Tuning a minibinder against a MarR family regulator

The target is a DNA-binding transcriptional regulator of the MarR family, from Eubacteriales. The site considered here is a mostly helical surface that mixes hydrophobic and charged side chains, and the binder is an 88-residue miniprotein.

Target sequence: MNKKYDTRYFGILNRQLQTYINLAFKTIDLDYWECILIVNLYDNEGINQEKLSSLLLIDKSIVTKTINSLVNKGLIIRKVCEDDKRAKNLYLSDKGMGYKEQIFYLLEKWIDYISDGIDKETQEFVLSKLRVMAEKARNADFNKLIEADDDNVK

Starting binder sequence: SPAIARVAQQVQDVENEIAQVKARIAELEAQIEALEADGNGDQDLLAALEAELDRKVDRLMALYLLEGEKINELFKLQAQQAQAEEQQ

The two are predicted to dock like this:
Amino acid sequence: MNKKYDTRYFGILNRQLQTYINLAFKTIDLDYWECILIVNLYDNEGINQEKLSSLLLIDKSIVTKTINSLVNKGLIIRKVCEDDKRAKNLYLSDKGMGYKEQIFYLLEKWIDYISDGIDKETQEFVLSKLRVMAEKARNADFNKLIEADDDNVK
Amino acid sequence: SPAIARVAQQVQDVENEIAQVKARIAELEAQIEALEADGNGDQDLLAALEAELDRKVDRLMALYLLEGEKINELFKLQAQQAQAEEQQ
Repeated sequence: MNKKYDTRYFGILNRQLQTYINLAFKTIDLDYWECILIVNLYDNEGINQEKLSSLLLIDKSIVTKTINSLVNKGLIIRKVCEDDKRAKNLYLSDKGMGYKEQIFYLLEKWIDYISDGIDKETQEFVLSKLRVMAEKARNADFNKLIEADDDNVK
Repeated sequence: SPAIARVAQQVQDVENEIAQVKARIAELEAQIEALEADGNGDQDLLAALEAELDRKVDRLMALYLLEGEKINELFKLQAQQAQAEEQQ
């Protein structure tokens, strides 16, 4: 079979990461969705809630519920945007910032596990190409892609 | 394989419910927005809609986990069948 049609590995990596996060983060009372959101805030403090939802391609309703949970846990602070009262900007609390090292330790433990036996240069090359592919996927125009070049699709 | 067909159907059933729950969430959000914009909105109805929205979001989160579990089961069964066919 042609290797370019073998996309099973994207699914395996995603589903196993979700399982790992739900198991490993019980000790600090975070689930998969909470972990994904708080990790992205360490590099994106001040981001509004709707932009975070579109950045992560996560259902707006899930983002809202998860942010409320993180606020109730005292890990995130939500402030009303001065320029747009409907927009709420997200910040880490001192408690949320205090968890950064432990969260990244647990995530790096997973990355080290799946990267075992791969040298550092190759790991960085693979990650750089995955970033390129992820940005293309984020910007996908599905209808244009599906309808393009029907002559070559069988 | 009857087992592969059964689990594939379960994946489809989960995906169908996801679509239905997403549609209901969108409907609830529109109803809540309309009631809030009205200013004369029925507060008991608003509370009931918000409670249903909360339950539907919980269901959606649970369905994504269930879908992942069923897809993993399907892949394991397909890998087992491919290995058994290779041994023949």

All structures and binding outcomes here are computed predictions, and none comes from an experiment.

At the start, the binder's second helix supplies most of the interface. Its Val57, Leu60, Met61 and Tyr64 gather around target Ile62, with the last two also meeting target Trp33. Binder Asp54 and Asp58 form salt bridges with target Lys65, while Lys22, on the binder's first helix, pairs with target Asp59. Each trial edits the incumbent, meaning the best binder so far, and is judged against it.

What happens with p.Asp58Leu/p.Leu60Tyr, both in the second helix? The pair is predicted to be severely damaging, and the starting design stays. No reliable pose emerges, so the new contacts are unknown. Leucine cannot keep the salt bridge to target Lys65, and tyrosine may be too bulky beside target Asp59 and Ile62, but either edit could be responsible.

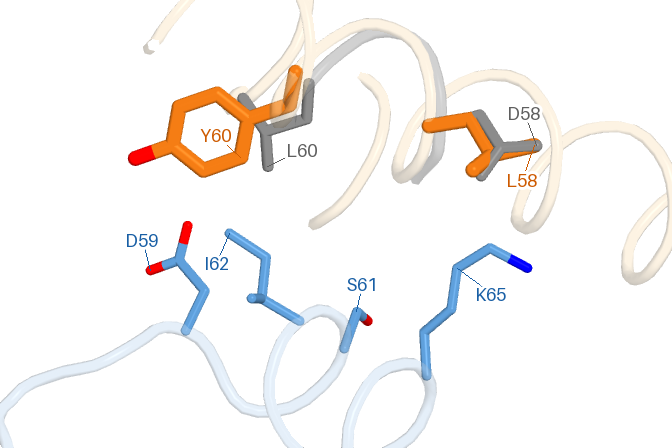
Edits p.Asp58Leu/p.Leu60Tyr, with old side chains in gray, new ones in orange, and target Asp59, Ser61, Ile62 and Lys65 in blue. Here and below, any dashes link polar atoms that lie close in one sampled model; a bond that most other predictions lack is treated as absent in the text.

Does p.Phe75Ile, farther along that helix, make a difference? It is predicted to be tolerated, without enough gain to be kept. Phenylalanine only grazes target Ile12, and isoleucine only grazes target Arg15, so one marginal hydrophobic side chain replaces another.

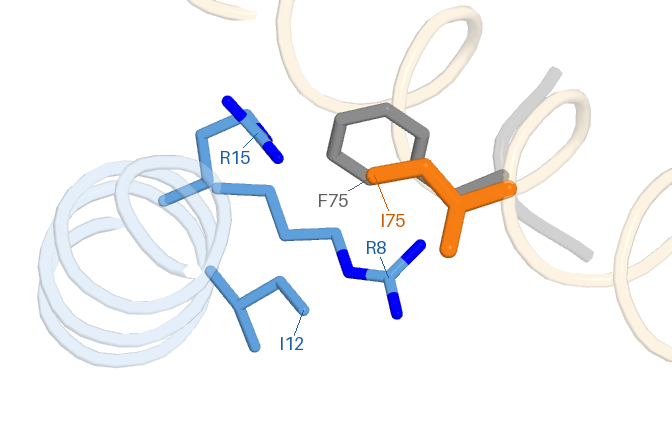
Edit p.Phe75Ile with target Arg8, Ile12 and Arg15.

How does the second helix take p.Glu69Asp/p.Ala79Tyr? The predicted effect is positive, and this variant becomes the incumbent. Neither original residue has a lasting target contact. The shorter Asp69 lies against target Arg15 and forms a salt bridge with it, while binder Tyr79 brushes target Met1 and Arg8. Elsewhere, binder Phe75 settles against target Arg8, and binder Ile71 leaves target Arg15. The new charge pair is a plausible cause, although the two edits are not tested separately.

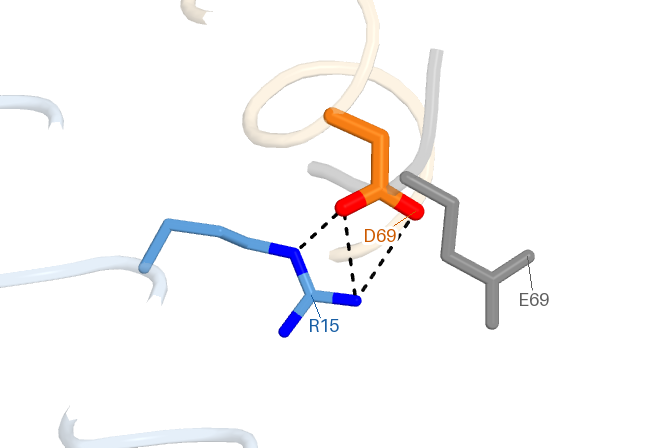
Edit p.Glu69Asp with target Arg15.

What does p.Met61Lys do in the middle of the second helix? Predicted binding is essentially unchanged, so methionine stays. Lysine rests against target Trp33 and Ile62 as methionine does, probably because its long, flexible stem offers a similar surface. Binder Asn72 loses its packing with target Arg15, at no evident net cost.

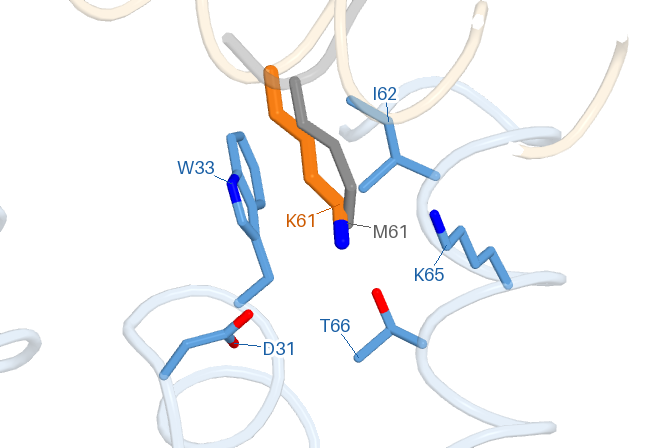
Edit p.Met61Lys with target Asp31, Trp33, Ile62 and Lys65.

Would a larger ring, through p.Phe75Trp, matter? The predicted effect is neutral, and the incumbent stands. Tryptophan keeps the contact with target Arg8 and trades target Ile12 for Gly11, so the extra bulk seems merely to shift the footprint.

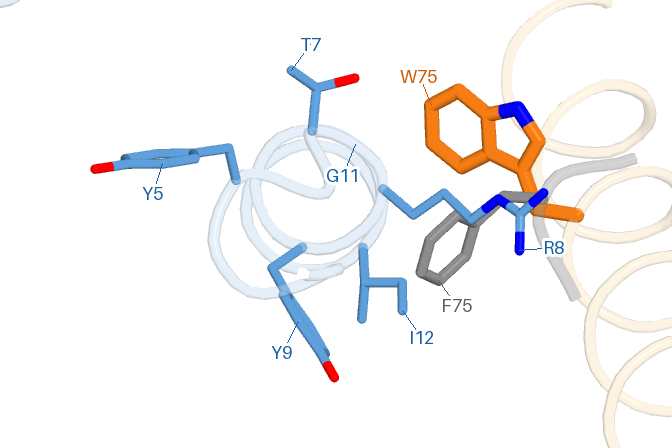
Edit p.Phe75Trp with target Arg8, Gly11 and Ile12.

What about p.Glu86Val, near the binder's C-terminus? This variant is neither a better nor a poorer predicted binder, and it is set aside. Neither side chain holds a steady contact with the target, which probably explains why losing the charge matters so little.

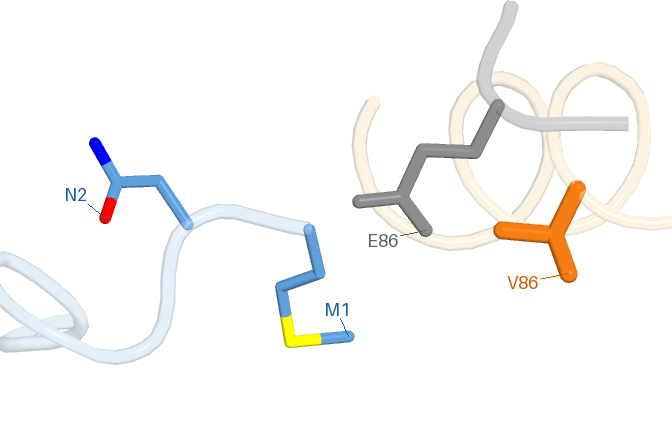
Edit p.Glu86Val with target Met1 and Asn2.

How does the second-helix combination p.Met61Lys/p.Gln78Glu fare? It is predicted to be tolerated but does not displace the incumbent. Binder Lys61 retains target Trp33 and Ile62 and adds a salt bridge to target Asp31. Binder Gln78 lies against target Arg8 and hydrogen-bonds to it, whereas glutamate only skims target Tyr5. Binder Asn72 again loses target Arg15. The gains and losses may cancel.

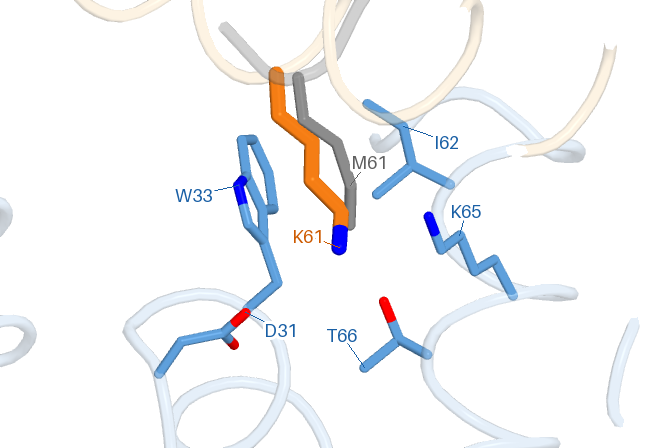
Edit p.Met61Lys with target Asp31, Trp33 and Ile62.

Does p.Asn72Thr, also in the second helix, shift the balance? Predicted stability hardly moves, and asparagine is retained. It hydrogen-bonds to the backbone of target Gly11 and leans on target Ile12 and Arg15, while threonine makes only glancing contact with them. Binder Met61 gains contact with target Lys65, which may compensate, or the hydrogen bond may simply be worth little.

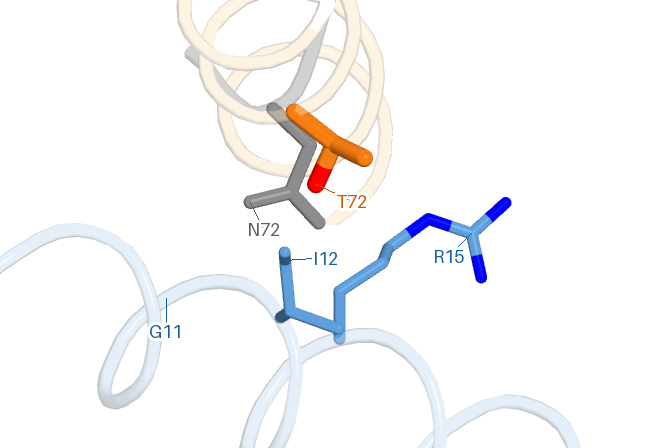
Edit p.Asn72Thr with target Gly11, Ile12 and Arg15.

What if binder position 61 becomes aromatic, with p.Met61Phe? The edit is predicted to destabilize the complex greatly and is dropped. Methionine fits against target Trp33 and Ile62, but the phenylalanine variant cannot be placed with confidence. Since lysine is tolerated here, a slender, flexible shape appears to matter more than hydrophobicity alone.

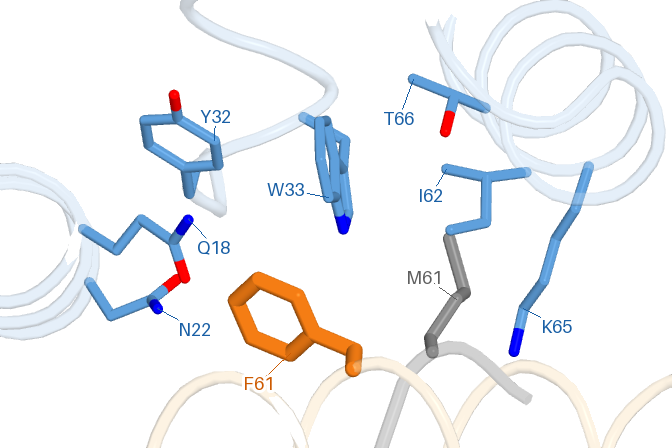
Edit p.Met61Phe with target Tyr32, Trp33, Ile62 and Lys65.

On the first helix, what follows from p.Lys22Arg? The predicted effect is negligible, and lysine remains. Both side chains form a salt bridge with target Asp59, suggesting that either positive group can serve this loop residue.

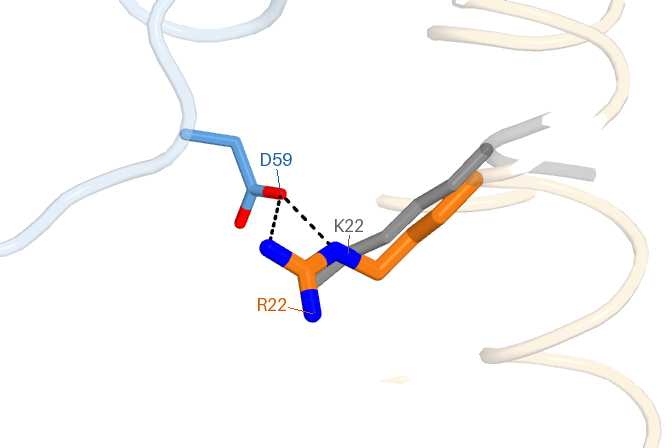
Edit p.Lys22Arg with target Asp59.

How does removing a charge from that helix, with p.Glu29Gln, turn out? The variant is a poorer predicted binder and is not kept. Both residues make only faint contact with target Ser61, and binder Met61 even gains packing against target Lys65. The contacts do not explain the decline.

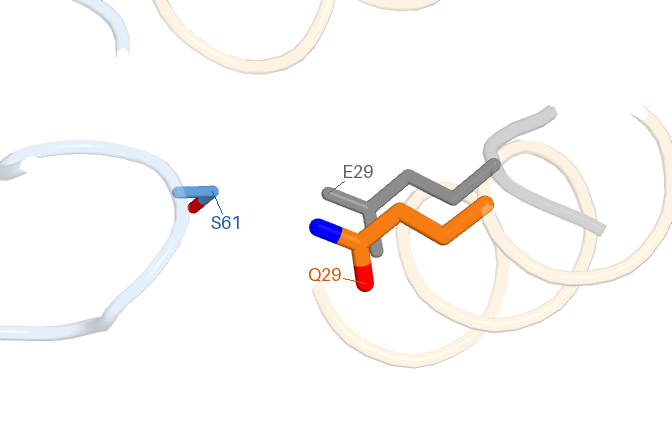
Edit p.Glu29Gln with target Ser61.

Back on the second helix, does adding a hydroxyl through p.Phe75Tyr change anything? It is predicted to be tolerated, leaving the incumbent in place. Tyrosine stays against target Arg8 but gives up target Ile12, a contact that therefore looks dispensable.

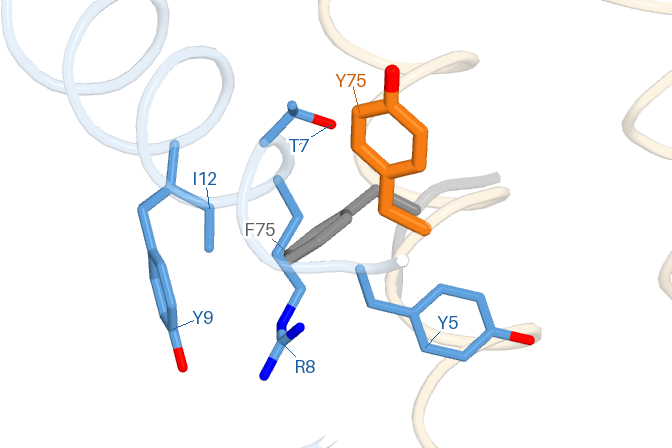
Edit p.Phe75Tyr with target Tyr5, Arg8 and Ile12.

What comes of p.Leu60Asn/p.Asp69Ala, at separate points along that helix? The predicted effect is strongly negative, and both edits are discarded. No trustworthy arrangement of the complex is found. Asparagine puts a polar group where leucine meets target Asp59 and Ile62, and alanine cannot form the salt bridge to target Arg15. Either loss, or both, could account for the result.

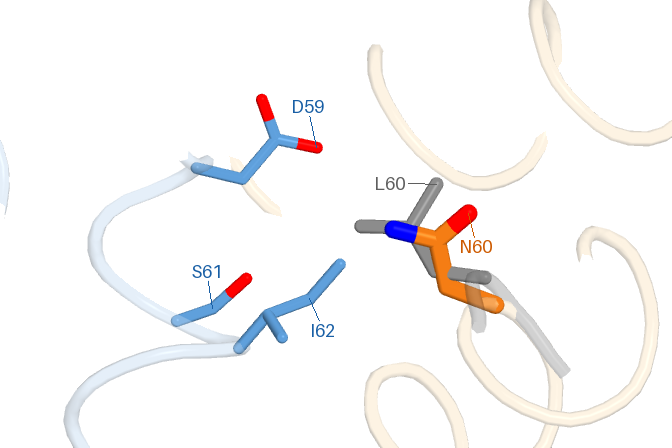
Edit p.Leu60Asn with target Asp59, Ser61 and Ile62.

What happens when p.Phe75Gln swaps the ring for an amide? The edit is predicted to be advantageous and joins the incumbent. Glutamine keeps target Arg8 and releases target Ile12. Around it, binder Asn72 shifts its packing from target Arg15 to Gly11, and binder Tyr79 settles on target Tyr5. Binder Met61 also reaches target Lys65. Isoleucine, tryptophan and tyrosine bring no gain here, so a flexible polar side chain may suit the neighboring arginine better and let the helix seat differently.

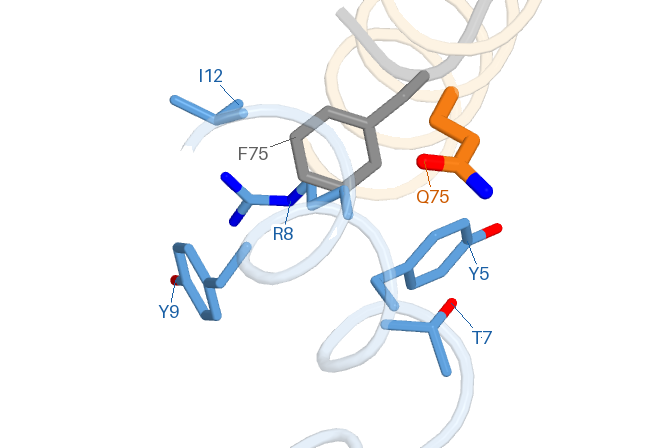
Edit p.Phe75Gln with target Tyr5, Arg8 and Ile12.

One turn farther on, what is the effect of p.Gln78Leu? It is predicted to destabilize the complex, so glutamine stays. A light touch on target Tyr5 disappears, and leucine finds no steady partner. Binder Asn72 also loses its hydrogen bond and packing with target Gly11, and binder Tyr79 leaves target Tyr5. The harm may thus be indirect, with a polar residue, including the glutamate tolerated earlier, better suited to this edge.

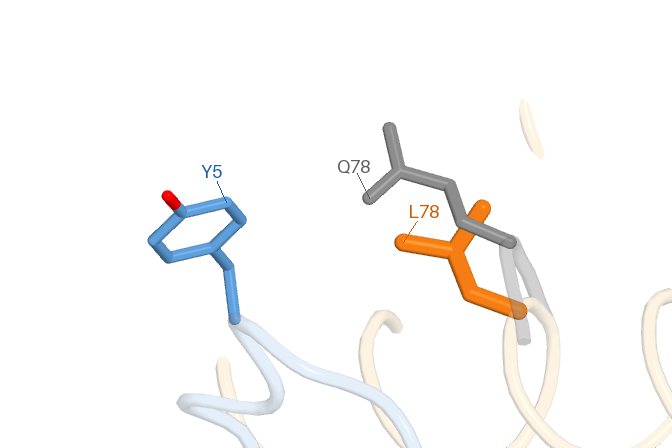
Edit p.Gln78Leu with target Tyr5.

What does reversing a charge in the same stretch, with p.Lys76Glu, do? The variant is a far better predicted binder and becomes the incumbent. Lysine has no persistent target contact, whereas glutamate forms a salt bridge with target Arg8. Binder Leu65 also gains packing against target Arg15. The likely explanation is that attraction replaces a like charge near the arginine.

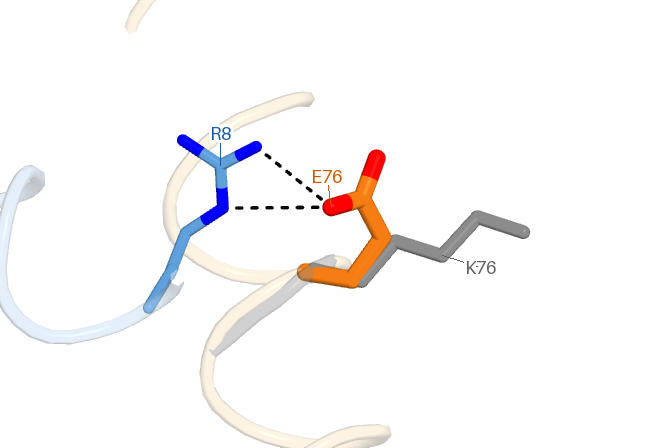
Edit p.Lys76Glu with target Arg8.

The best design overall carries p.Glu69Asp/p.Phe75Gln/p.Lys76Glu/p.Ala79Tyr. It is predicted to bind far better than the start, with a confidently modelled interface.

Final binder sequence: SPAIARVAQQVQDVENEIAQVKARIAELEAQIEALEADGNGDQDLLAALEAELDRKVDRLMALYLLEGDKINELQELQYQQAQAEEQQ

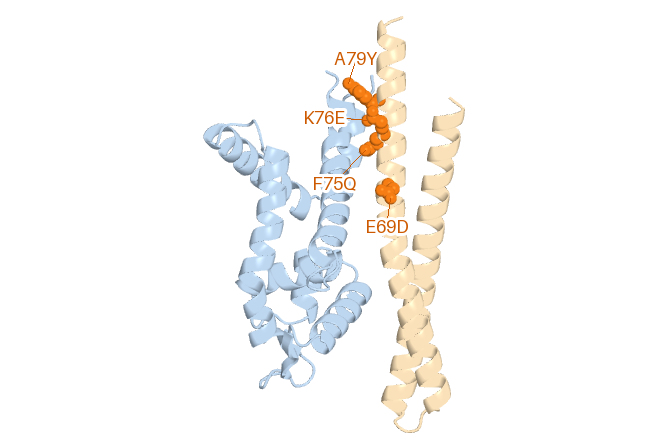
The final complex, with the target in pale blue, the binder in pale orange, and side chains that differ from the start as orange spheres.

The predictions favor a binder that covers the patch around target Trp33 and Ile62 with Val57, Leu60, Met61 and Tyr64, keeping position 61 slender and flexible. Around this core they favor complementary charges: binder Asp54 and Asp58 for target Lys65, lysine or arginine at binder position 22 for target Asp59, binder Asp69 for target Arg15 and, most clearly, binder Glu76 for target Arg8. Toward the binder's C-terminus, they favor glutamine at 75 and a polar residue at 78, with Tyr79 lying against target Tyr5 and Arg8.

On the binder, the predictions argue against phenylalanine at 61, leucine at 78 and glutamine at 29, and against replacing Leu60 while also removing the acid at 58 or 69.